Interviewer: The starting design is a nanobody against a CSD domain-containing protein.

Target: MAERESGVVKWFSDEKGYGFITQNSGGPDLFVTFRAIEGSGFKSLKDGQAVSYEIAQGPKGPQAEHVRVET

Starting design: QVQLVESGGSLVQPGGSLRLSCAASGRTSGIVLMGWFRQAPGKEREFVAAIESDDGTTNYADSAKGRFTLSRDNTKNTVYLQMNSLKPDDTAVYYCAAGVDEYEDGYKYGGIYWGQGTQVTVSS

Predicted complex (target, then binder):
Amino acid sequence: MAERESGVVKWFSDEKGYGFITQNSGGPDLFVTFRAIEGSGFKSLKDGQAVSYEIAQGPKGPQAEHVRVET
Amino acid sequence: QVQLVESGGSLVQPGGSLRLSCAASGRTSGIVLMGWFRQAPGKEREFVAAIESDDGTTNYADSAKGRFTLSRDNTKNTVYLQMNSLKPDDTAVYYCAAGVDEYEDGYKYGGIYWGQGTQVTVSS
Repeated sequence: MAERESGVVKWFSDEKGYGFITQNSGGPDLFVTFRAIEGSGFKSLKDGQAVSYEIAQGPKGPQAEHVRVET
Repeated sequence: QVQLVESGGSLVQPGGSLRLSCAASGRTSGIVLMGWFRQAPGKEREFVAAIESDDGTTNYADSAKGRFTLSRDNTKNTVYLQMNSLKPDDTAVYYCAAGVDEYEDGYKYGGIYWGQGTQVTVSS
């Protein structure tokens, strides 16, 4: 199983459908798109939300996938 | 690269019905979902309904369930929002949205494209 990491939403633009996550580990910020958020439809995140995710490598650097909001 | 044109907004009495249309053009093969949002004066834009392009799965906001139906015309990349039992609280500018997968070096980027909006007014 892929190892999940945790972080906090740095910012997410509902209008653009993407944003960035600050990792709890202290690693680089991760790009996140609405498609990467678990669920269906036009998913979004709120600044400051706690999230878990898997790290993947994207064409513009590391990105988050299978992003889940943690309560 | 994707253009969205809404139509069908009008003035209607409470209890009435209205059908909105949104036609997508341009690079439509990348569209993975389409849907509707609305924004009433002094309020934030809110989700109304969406339909997934591949399997047609629909999702509705609680405020729309049971009154609004989202459908599509597969031949023209057009979605329709049938709005029944309209209430004054449904008054808003309705925006069509398309979620697009963009590929760059084999990785997906998501983006959202928006129409310019169509006004729906529910008033006696």

How does it sit?

Designer: Numbering each chain sequentially, with no antibody scheme, the binder's Leu33, Phe37, Ala50, Ala97 and Ile112 gather around Phe42 in a target loop. The binder's Glu52 and Asp101 form salt bridges with the target's helical Arg35, and CDR3 reaches toward target Pro59 and Lys60. All structures and outcomes here are computed predictions, so real binding may differ.

Interviewer: Call the best design so far the template. What about changing its valine 32 to leucine, alanine 97 to aspartate and glutamate 104 to methionine?

Designer: Val32 rests against target Arg35 and Ala97 against target Phe42, while Glu104 grazes target Pro59 and Lys60. The modelled interface deteriorates sharply, leaving no reliable pose. A charge beside the phenylalanine ring may be costly, but no mutation is isolated.

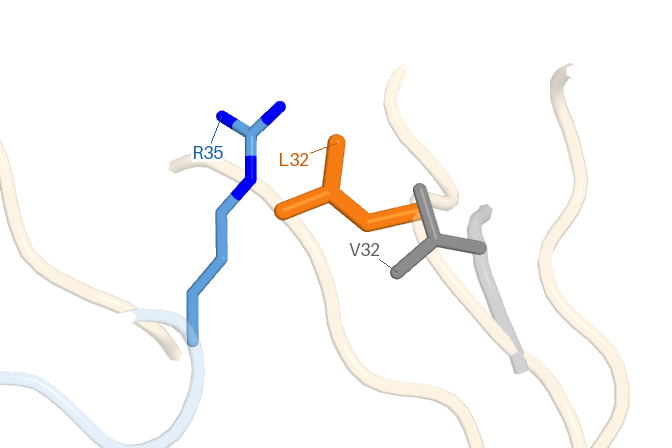
Valine 32 to leucine near target Arg35, with the old side chain gray, the new one orange and target residues blue. These views use one predicted model apiece and draw its polar contacts as dashes; the text goes by what most predictions agree on, which may be fewer bonds.

Interviewer: And leucine 33 to isoleucine?

Designer: This CDR1 residue touches target Phe34, Gly41 and Phe42. Predicted binding is essentially unchanged, so the template stays. Isoleucine keeps those contacts, probably because it is similarly sized and hydrophobic, and binder Asp101 settles against target Arg35.

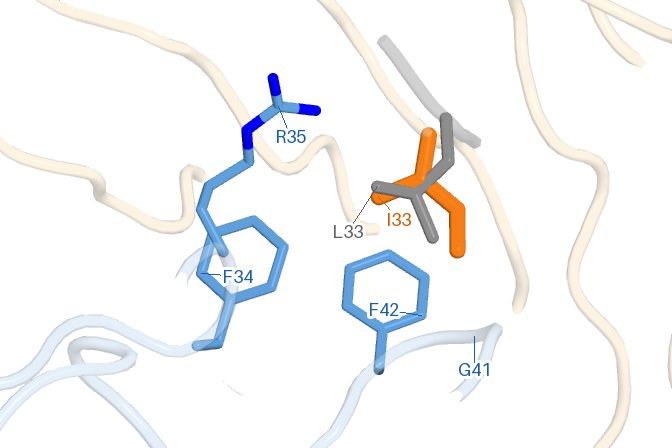
Leucine 33 to isoleucine, with target Phe34, Arg35, Gly41 and Phe42.

Interviewer: What about tyrosine 107 to asparagine with lysine 108 to glutamate?

Designer: In CDR3, Tyr107 lies against target Gly58, Pro59 and Gln63, and Lys108 brushes that glutamine. The pair is predicted to strengthen binding and enters the template. Neither new residue holds a steady target contact, so contacts don't explain the gain. The charge reversal might suit target Lys60.

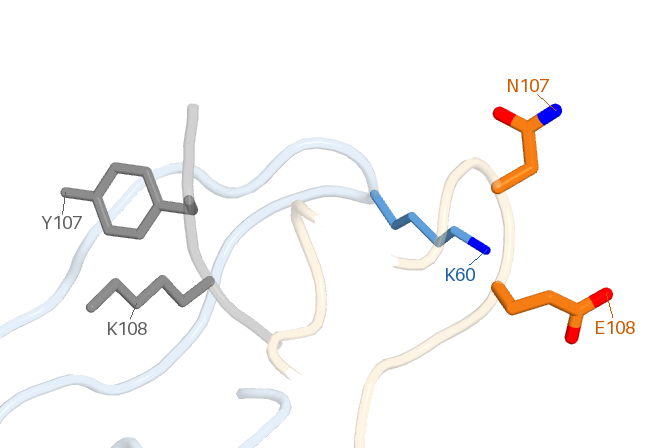
Tyrosine 107 to asparagine and lysine 108 to glutamate near target Lys60, with the old binder overlaid on the new pose.

Interviewer: Tyrosine 103 to glycine?

Designer: Tyr103 in CDR3 touches target Pro59 and hydrogen-bonds to target Gln63. The modelled interface fares about the same, and the template stays. Glycine makes no steady contact, binder Glu52 loses its hydrogen bond to the target's Gly41 backbone, and binder Asp101 loses its salt bridge. These interactions appear dispensable here.

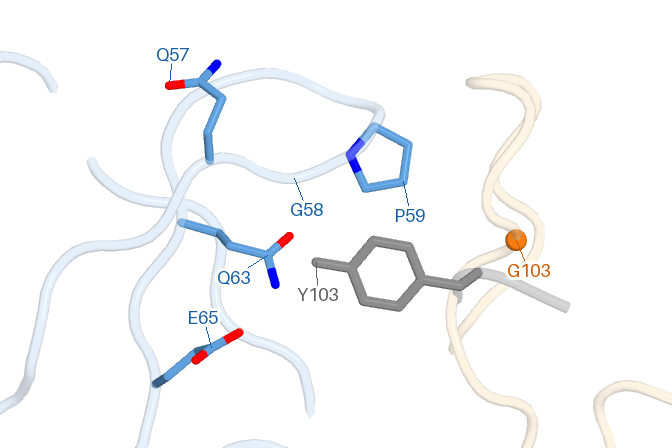
Tyrosine 103 to glycine, with target residues including Pro59 and Gln63.

Interviewer: How about aspartate 101 to glutamate with asparagine 107 to isoleucine?

Designer: Asp101 pairs with target Arg35, while Asn107 has no steady partner. Expected binding holds level, so neither is kept. Glutamate preserves the charge and salt bridge, which may explain the tolerance. Isoleucine only skims target Lys60, and binder Glu52 loses its bond to target Gly41.

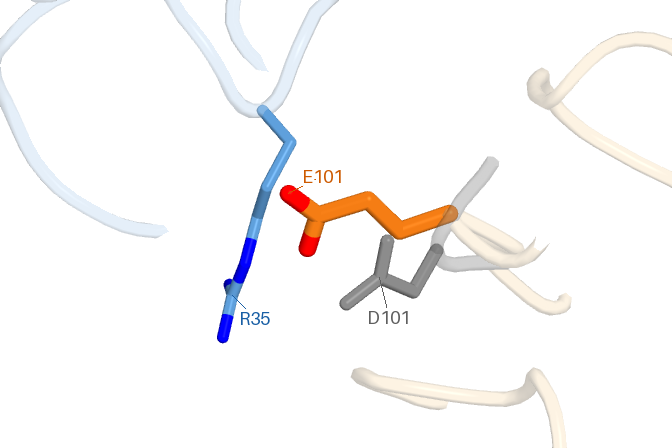
Aspartate 101 to glutamate beside target Arg35.

Interviewer: Glycine 110 to phenylalanine?

Designer: Gly110 in CDR3 just reaches target Tyr18. The complex is predicted to be about as stable, leaving the template unchanged. The ring lies against Tyr18, Phe31 and Thr33 on the target's strands, and binder Val32 meets target Phe34. Covering this patch apparently adds little.

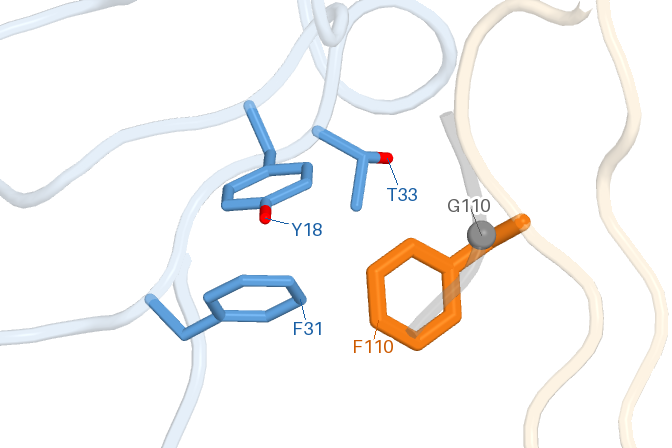
Glycine 110 to phenylalanine, with target Tyr18, Phe31 and Thr33.

Interviewer: And tyrosine 103 to glutamine?

Designer: That replaces the ring contacting target Pro59 and Gln63. Predicted binding hardly moves, and tyrosine stays. Glutamine finds no steady partner, and binder Glu52 loses its bond to target Gly41. As with glycine, the ring seems unnecessary.

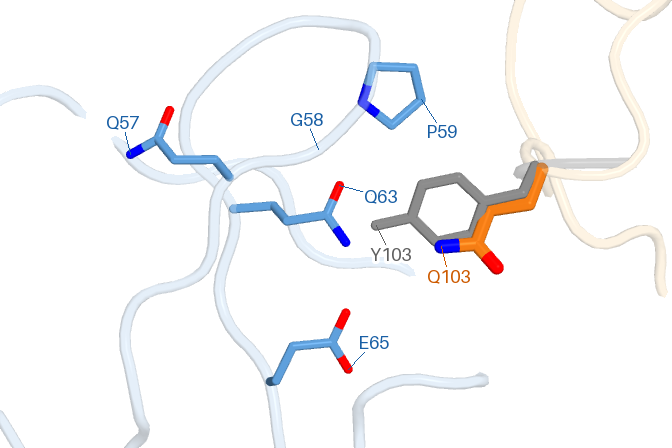
Tyrosine 103 to glutamine, with target residues including Pro59 and Gln63.

Interviewer: What about aspartate 101 to tyrosine, tyrosine 109 to phenylalanine and isoleucine 112 to leucine?

Designer: Asp101 pairs with target Arg35, and Tyr109 touches target Phe31 and Lys60. Ile112, also in CDR3, contacts target Lys16, Gly17, Phe34 and Phe42, with a backbone-to-backbone hydrogen bond to that lysine. This candidate is expected to bind comparably and isn't adopted.

Leucine keeps isoleucine's contacts, Tyr101 leans on target Arg35 without a salt bridge, and Phe109 has no steady contact. Binder Val32 and Phe47 gain contact with target Phe34 and Phe42 respectively, while binder Trp114 stops resting against target Glu15. Gains and losses may cancel.

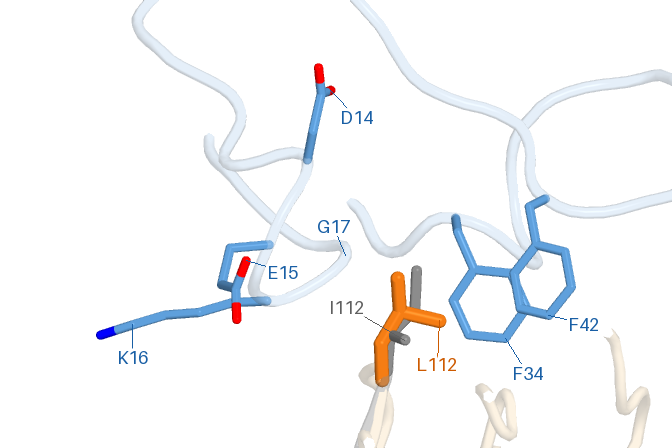
Isoleucine 112 to leucine, with target residues including Lys16, Gly17, Phe34 and Phe42.

Interviewer: Alanine 50 to serine, asparagine 59 to leucine and glycine 110 to methionine?

Designer: In CDR2, Ala50 touches target Phe42, and Asn59 has no steady contact in this template. Gly110 grazes target Tyr18. The modelled interface improves, and this becomes the template.

Ser50 still meets target Phe42, Leu59 lies against target Ser40, and Met110 reaches target Thr33. Binder Val32 gains target Phe34, while binder Asp101 loses its salt bridge. Added nonpolar packing may help, but the credit can't be divided.

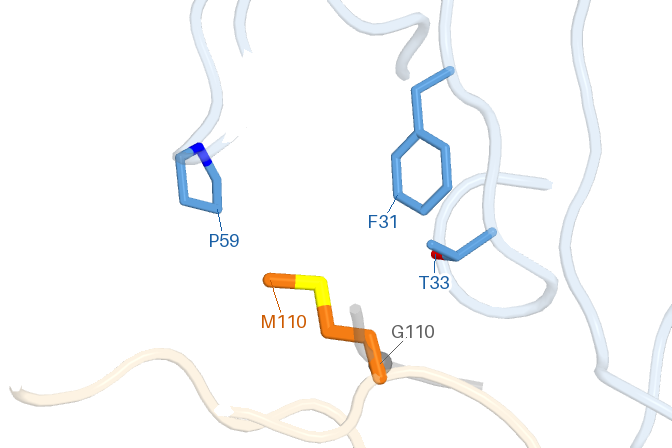
Glycine 110 to methionine, with target Phe31, Thr33 and Pro59.

Interviewer: Glycine 35 to aspartate?

Designer: Gly35 in CDR1 lightly contacts target Phe42. The mutation is predicted to destabilize the complex severely and is dropped. No dependable pose emerges. Aspartate probably brings both bulk and charge into a tight hydrophobic space.

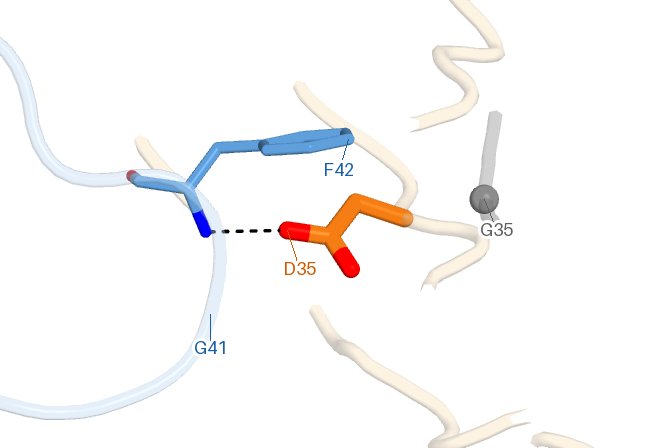
Glycine 35 to aspartate, with target Gly41 and Phe42.

Interviewer: How about leucine 33 to glycine with tyrosine 103 to aspartate?

Designer: Leu33 spans target Phe34, Gly41 and Phe42, and Tyr103 touches target Pro59. This candidate is expected to be a far weaker binder, with no trustworthy placement, so the template stays. Since position 103 tolerates glycine and glutamine, losing leucine's packing is the likelier cause, though the new charge could contribute.

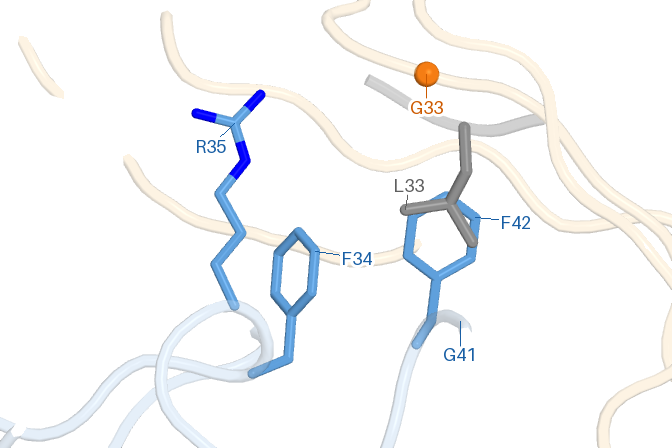
Leucine 33 to glycine, with target Phe34, Arg35, Gly41 and Phe42.

Interviewer: Serine 50 to arginine?

Designer: Ser50 sits against target Phe42. Arginine is predicted to diminish binding greatly, so serine remains. Its contacts can't be assigned, but alanine and serine both fit, suggesting too little room for a long, charged side chain.

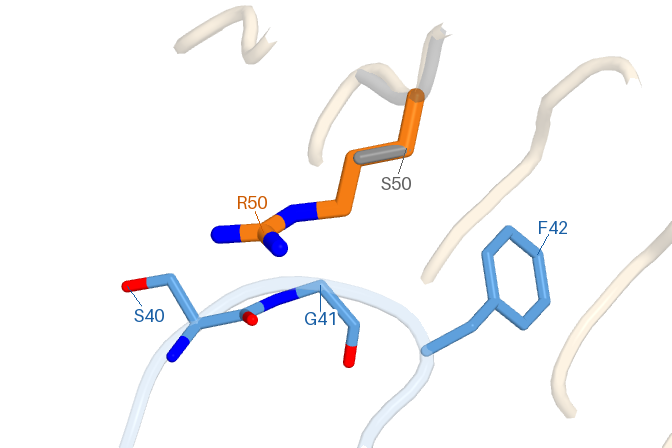
Serine 50 to arginine, overlaid on the earlier pose, with target Ser40, Gly41 and Phe42.

Interviewer: What about glycine 99 to methionine, valine 100 to proline and isoleucine 112 to valine?

Designer: In CDR3, Gly99 brushes target Phe34 and Phe42, and Val100 brushes the former. Ile112 contacts both rings plus target Lys16 and Gly17. The modelled interface deteriorates badly, without a credible pose, and nothing is kept. Methionine might crowd the rings, proline might distort the loop, or valine might leave a gap.

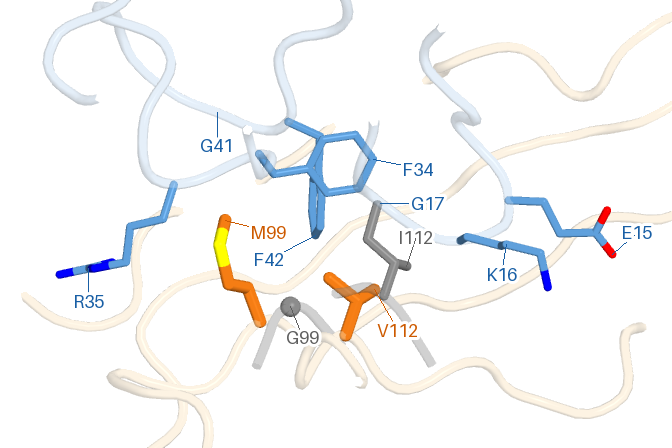
Isoleucine 112 to valine and glycine 99 to methionine, with target residues including Lys16, Phe34 and Phe42.

Interviewer: And glycine 99 to leucine, aspartate 101 to asparagine and isoleucine 112 to histidine?

Designer: Gly99 and Ile112 border those same rings, and Asp101 rests on target Arg35. The combination is predicted to weaken binding drastically and is discarded. Its placement is uncertain. Both candidates that enlarge Gly99 fare poorly, hinting at crowding, but both also alter position 112.

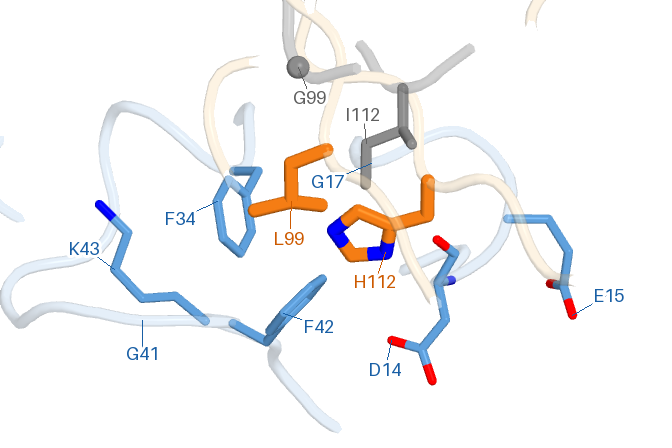
Isoleucine 112 to histidine and glycine 99 to leucine, with target residues including Gly17, Phe34 and Phe42.

Interviewer: Leucine 33 to tyrosine?

Designer: Leu33 nestles against target Phe34, Gly41 and Phe42. Tyrosine is predicted to destabilize the complex greatly, so leucine stays. There is no reliable pose to inspect, but either the ring or its hydroxyl could be hard to accommodate.

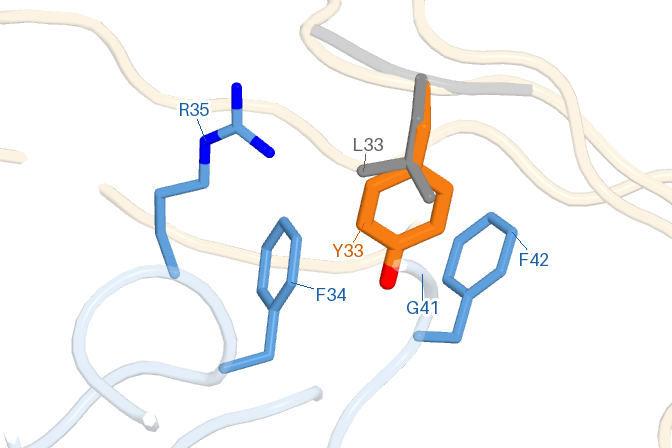
Leucine 33 to tyrosine, overlaid on the earlier pose, with target Phe34, Arg35, Gly41 and Phe42.

Interviewer: And leucine 33 to phenylalanine?

Designer: The same leucine contacts are at stake. This too is expected to be a much weaker binder, lacks a convincing pose and is set aside. Phenylalanine has no hydroxyl, so the bulky, rigid ring is the likely problem in both.

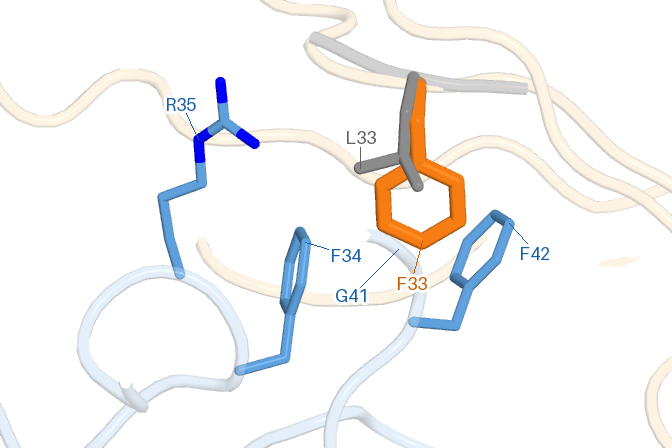
Leucine 33 to phenylalanine, overlaid on the earlier pose, with target Phe34, Arg35, Gly41 and Phe42.

Interviewer: Isoleucine 112 to tyrosine?

Designer: Ile112 touches target Lys16, Gly17, Phe34 and Phe42 and bonds to the lysine's backbone. The mutation is predicted to boost binding and joins the template. Tyrosine retains all that and adds a hydrogen bond to the target's Lys43 backbone. Binder framework Arg45 gains a salt bridge with target Glu15, while binder Glu52 loses its bridge to target Arg35. This site seems to have room for a ring that combines hydrophobic packing with a polar tip.

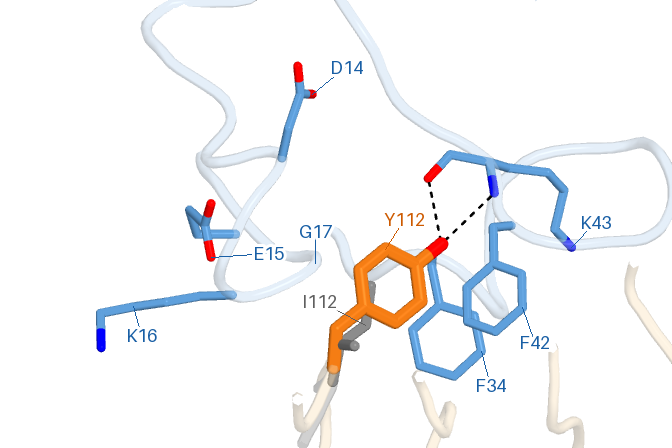
Isoleucine 112 to tyrosine, with target residues including Lys16, Phe34, Phe42 and Lys43.

Interviewer: How about leucine 33 to isoleucine, aspartate 101 to leucine and glycine 111 to methionine?

Designer: Leu33 contacts target Phe34, Gly41 and Phe42, and Asp101 again has its salt bridge to target Arg35. Gly111 in CDR3 skims target Lys16, Tyr18 and Phe34. The modelled interface deteriorates steeply, with no dependable pose, and the template stands. Isoleucine 33 alone is tolerated in the starting design, so crowding at 111 or leucine at 101 seems more suspect.

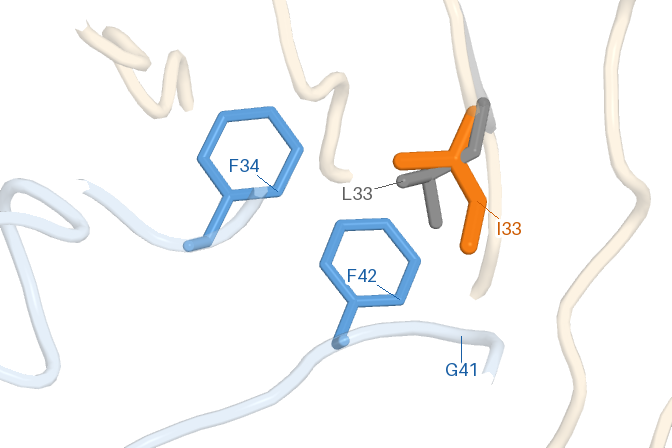
Leucine 33 to isoleucine, overlaid on the earlier pose, with target Phe34, Gly41 and Phe42.

Interviewer: Glutamate 108 to serine with methionine 110 to glycine?

Designer: Glu108 now forms a salt bridge with target Lys60, and Met110 touches target Phe31 and Thr33. Predicted binding stays about level, and the template is retained. Ser108 only grazes target Lys60, as Gly110 does target Tyr18. Binder Tyr109 gains contact with target Phe31 and Lys60, perhaps compensating.

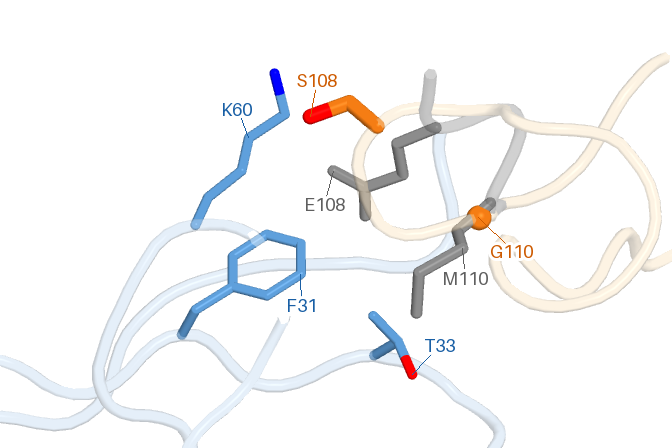
Glutamate 108 to serine and methionine 110 to glycine, with target Phe31, Thr33 and Lys60.

Interviewer: Which design comes out best overall?

Designer: The template carrying Ser50, Leu59, Asn107, Glu108, Met110 and Tyr112. It is expected to be a far stronger binder than the start, though its modelled interface carries only moderate confidence.

Final design: QVQLVESGGSLVQPGGSLRLSCAASGRTSGIVLMGWFRQAPGKEREFVASIESDDGTTLYADSAKGRFTLSRDNTKNTVYLQMNSLKPDDTAVYYCAAGVDEYEDGNEYMGYYWGQGTQVTVSS

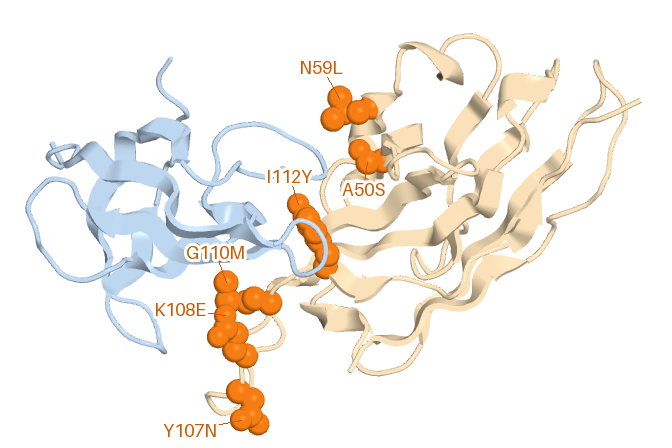
The final complex, with the target pale blue, the binder pale orange and side chains that differ from the start as orange spheres.

Interviewer: What does this target want from a binder?

Designer: The predictions favor a snug, largely hydrophobic pocket around target Phe42, extending to target Phe34. On the binder, that means leucine or isoleucine at 33, framework Phe37 and Phe47, small residues at 50 and 97, and tyrosine at 112, which also bonds to the target's backbone. Around that core, the favored design pairs binder Arg45, Asp101 and Glu108 with target Glu15, Arg35 and Lys60 respectively, though the latter two bridges appear replaceable. Binder Leu59 and Asn107 are favored only within combinations, and positions 103 and 110 accept varied side chains.

The predictions argue against aromatic rings at binder position 33, aspartate at 35 and arginine at 50. Less certainly, because those mutations come in groups, they discourage glycine at 33, charge at 97 and bulk at 99 or 111.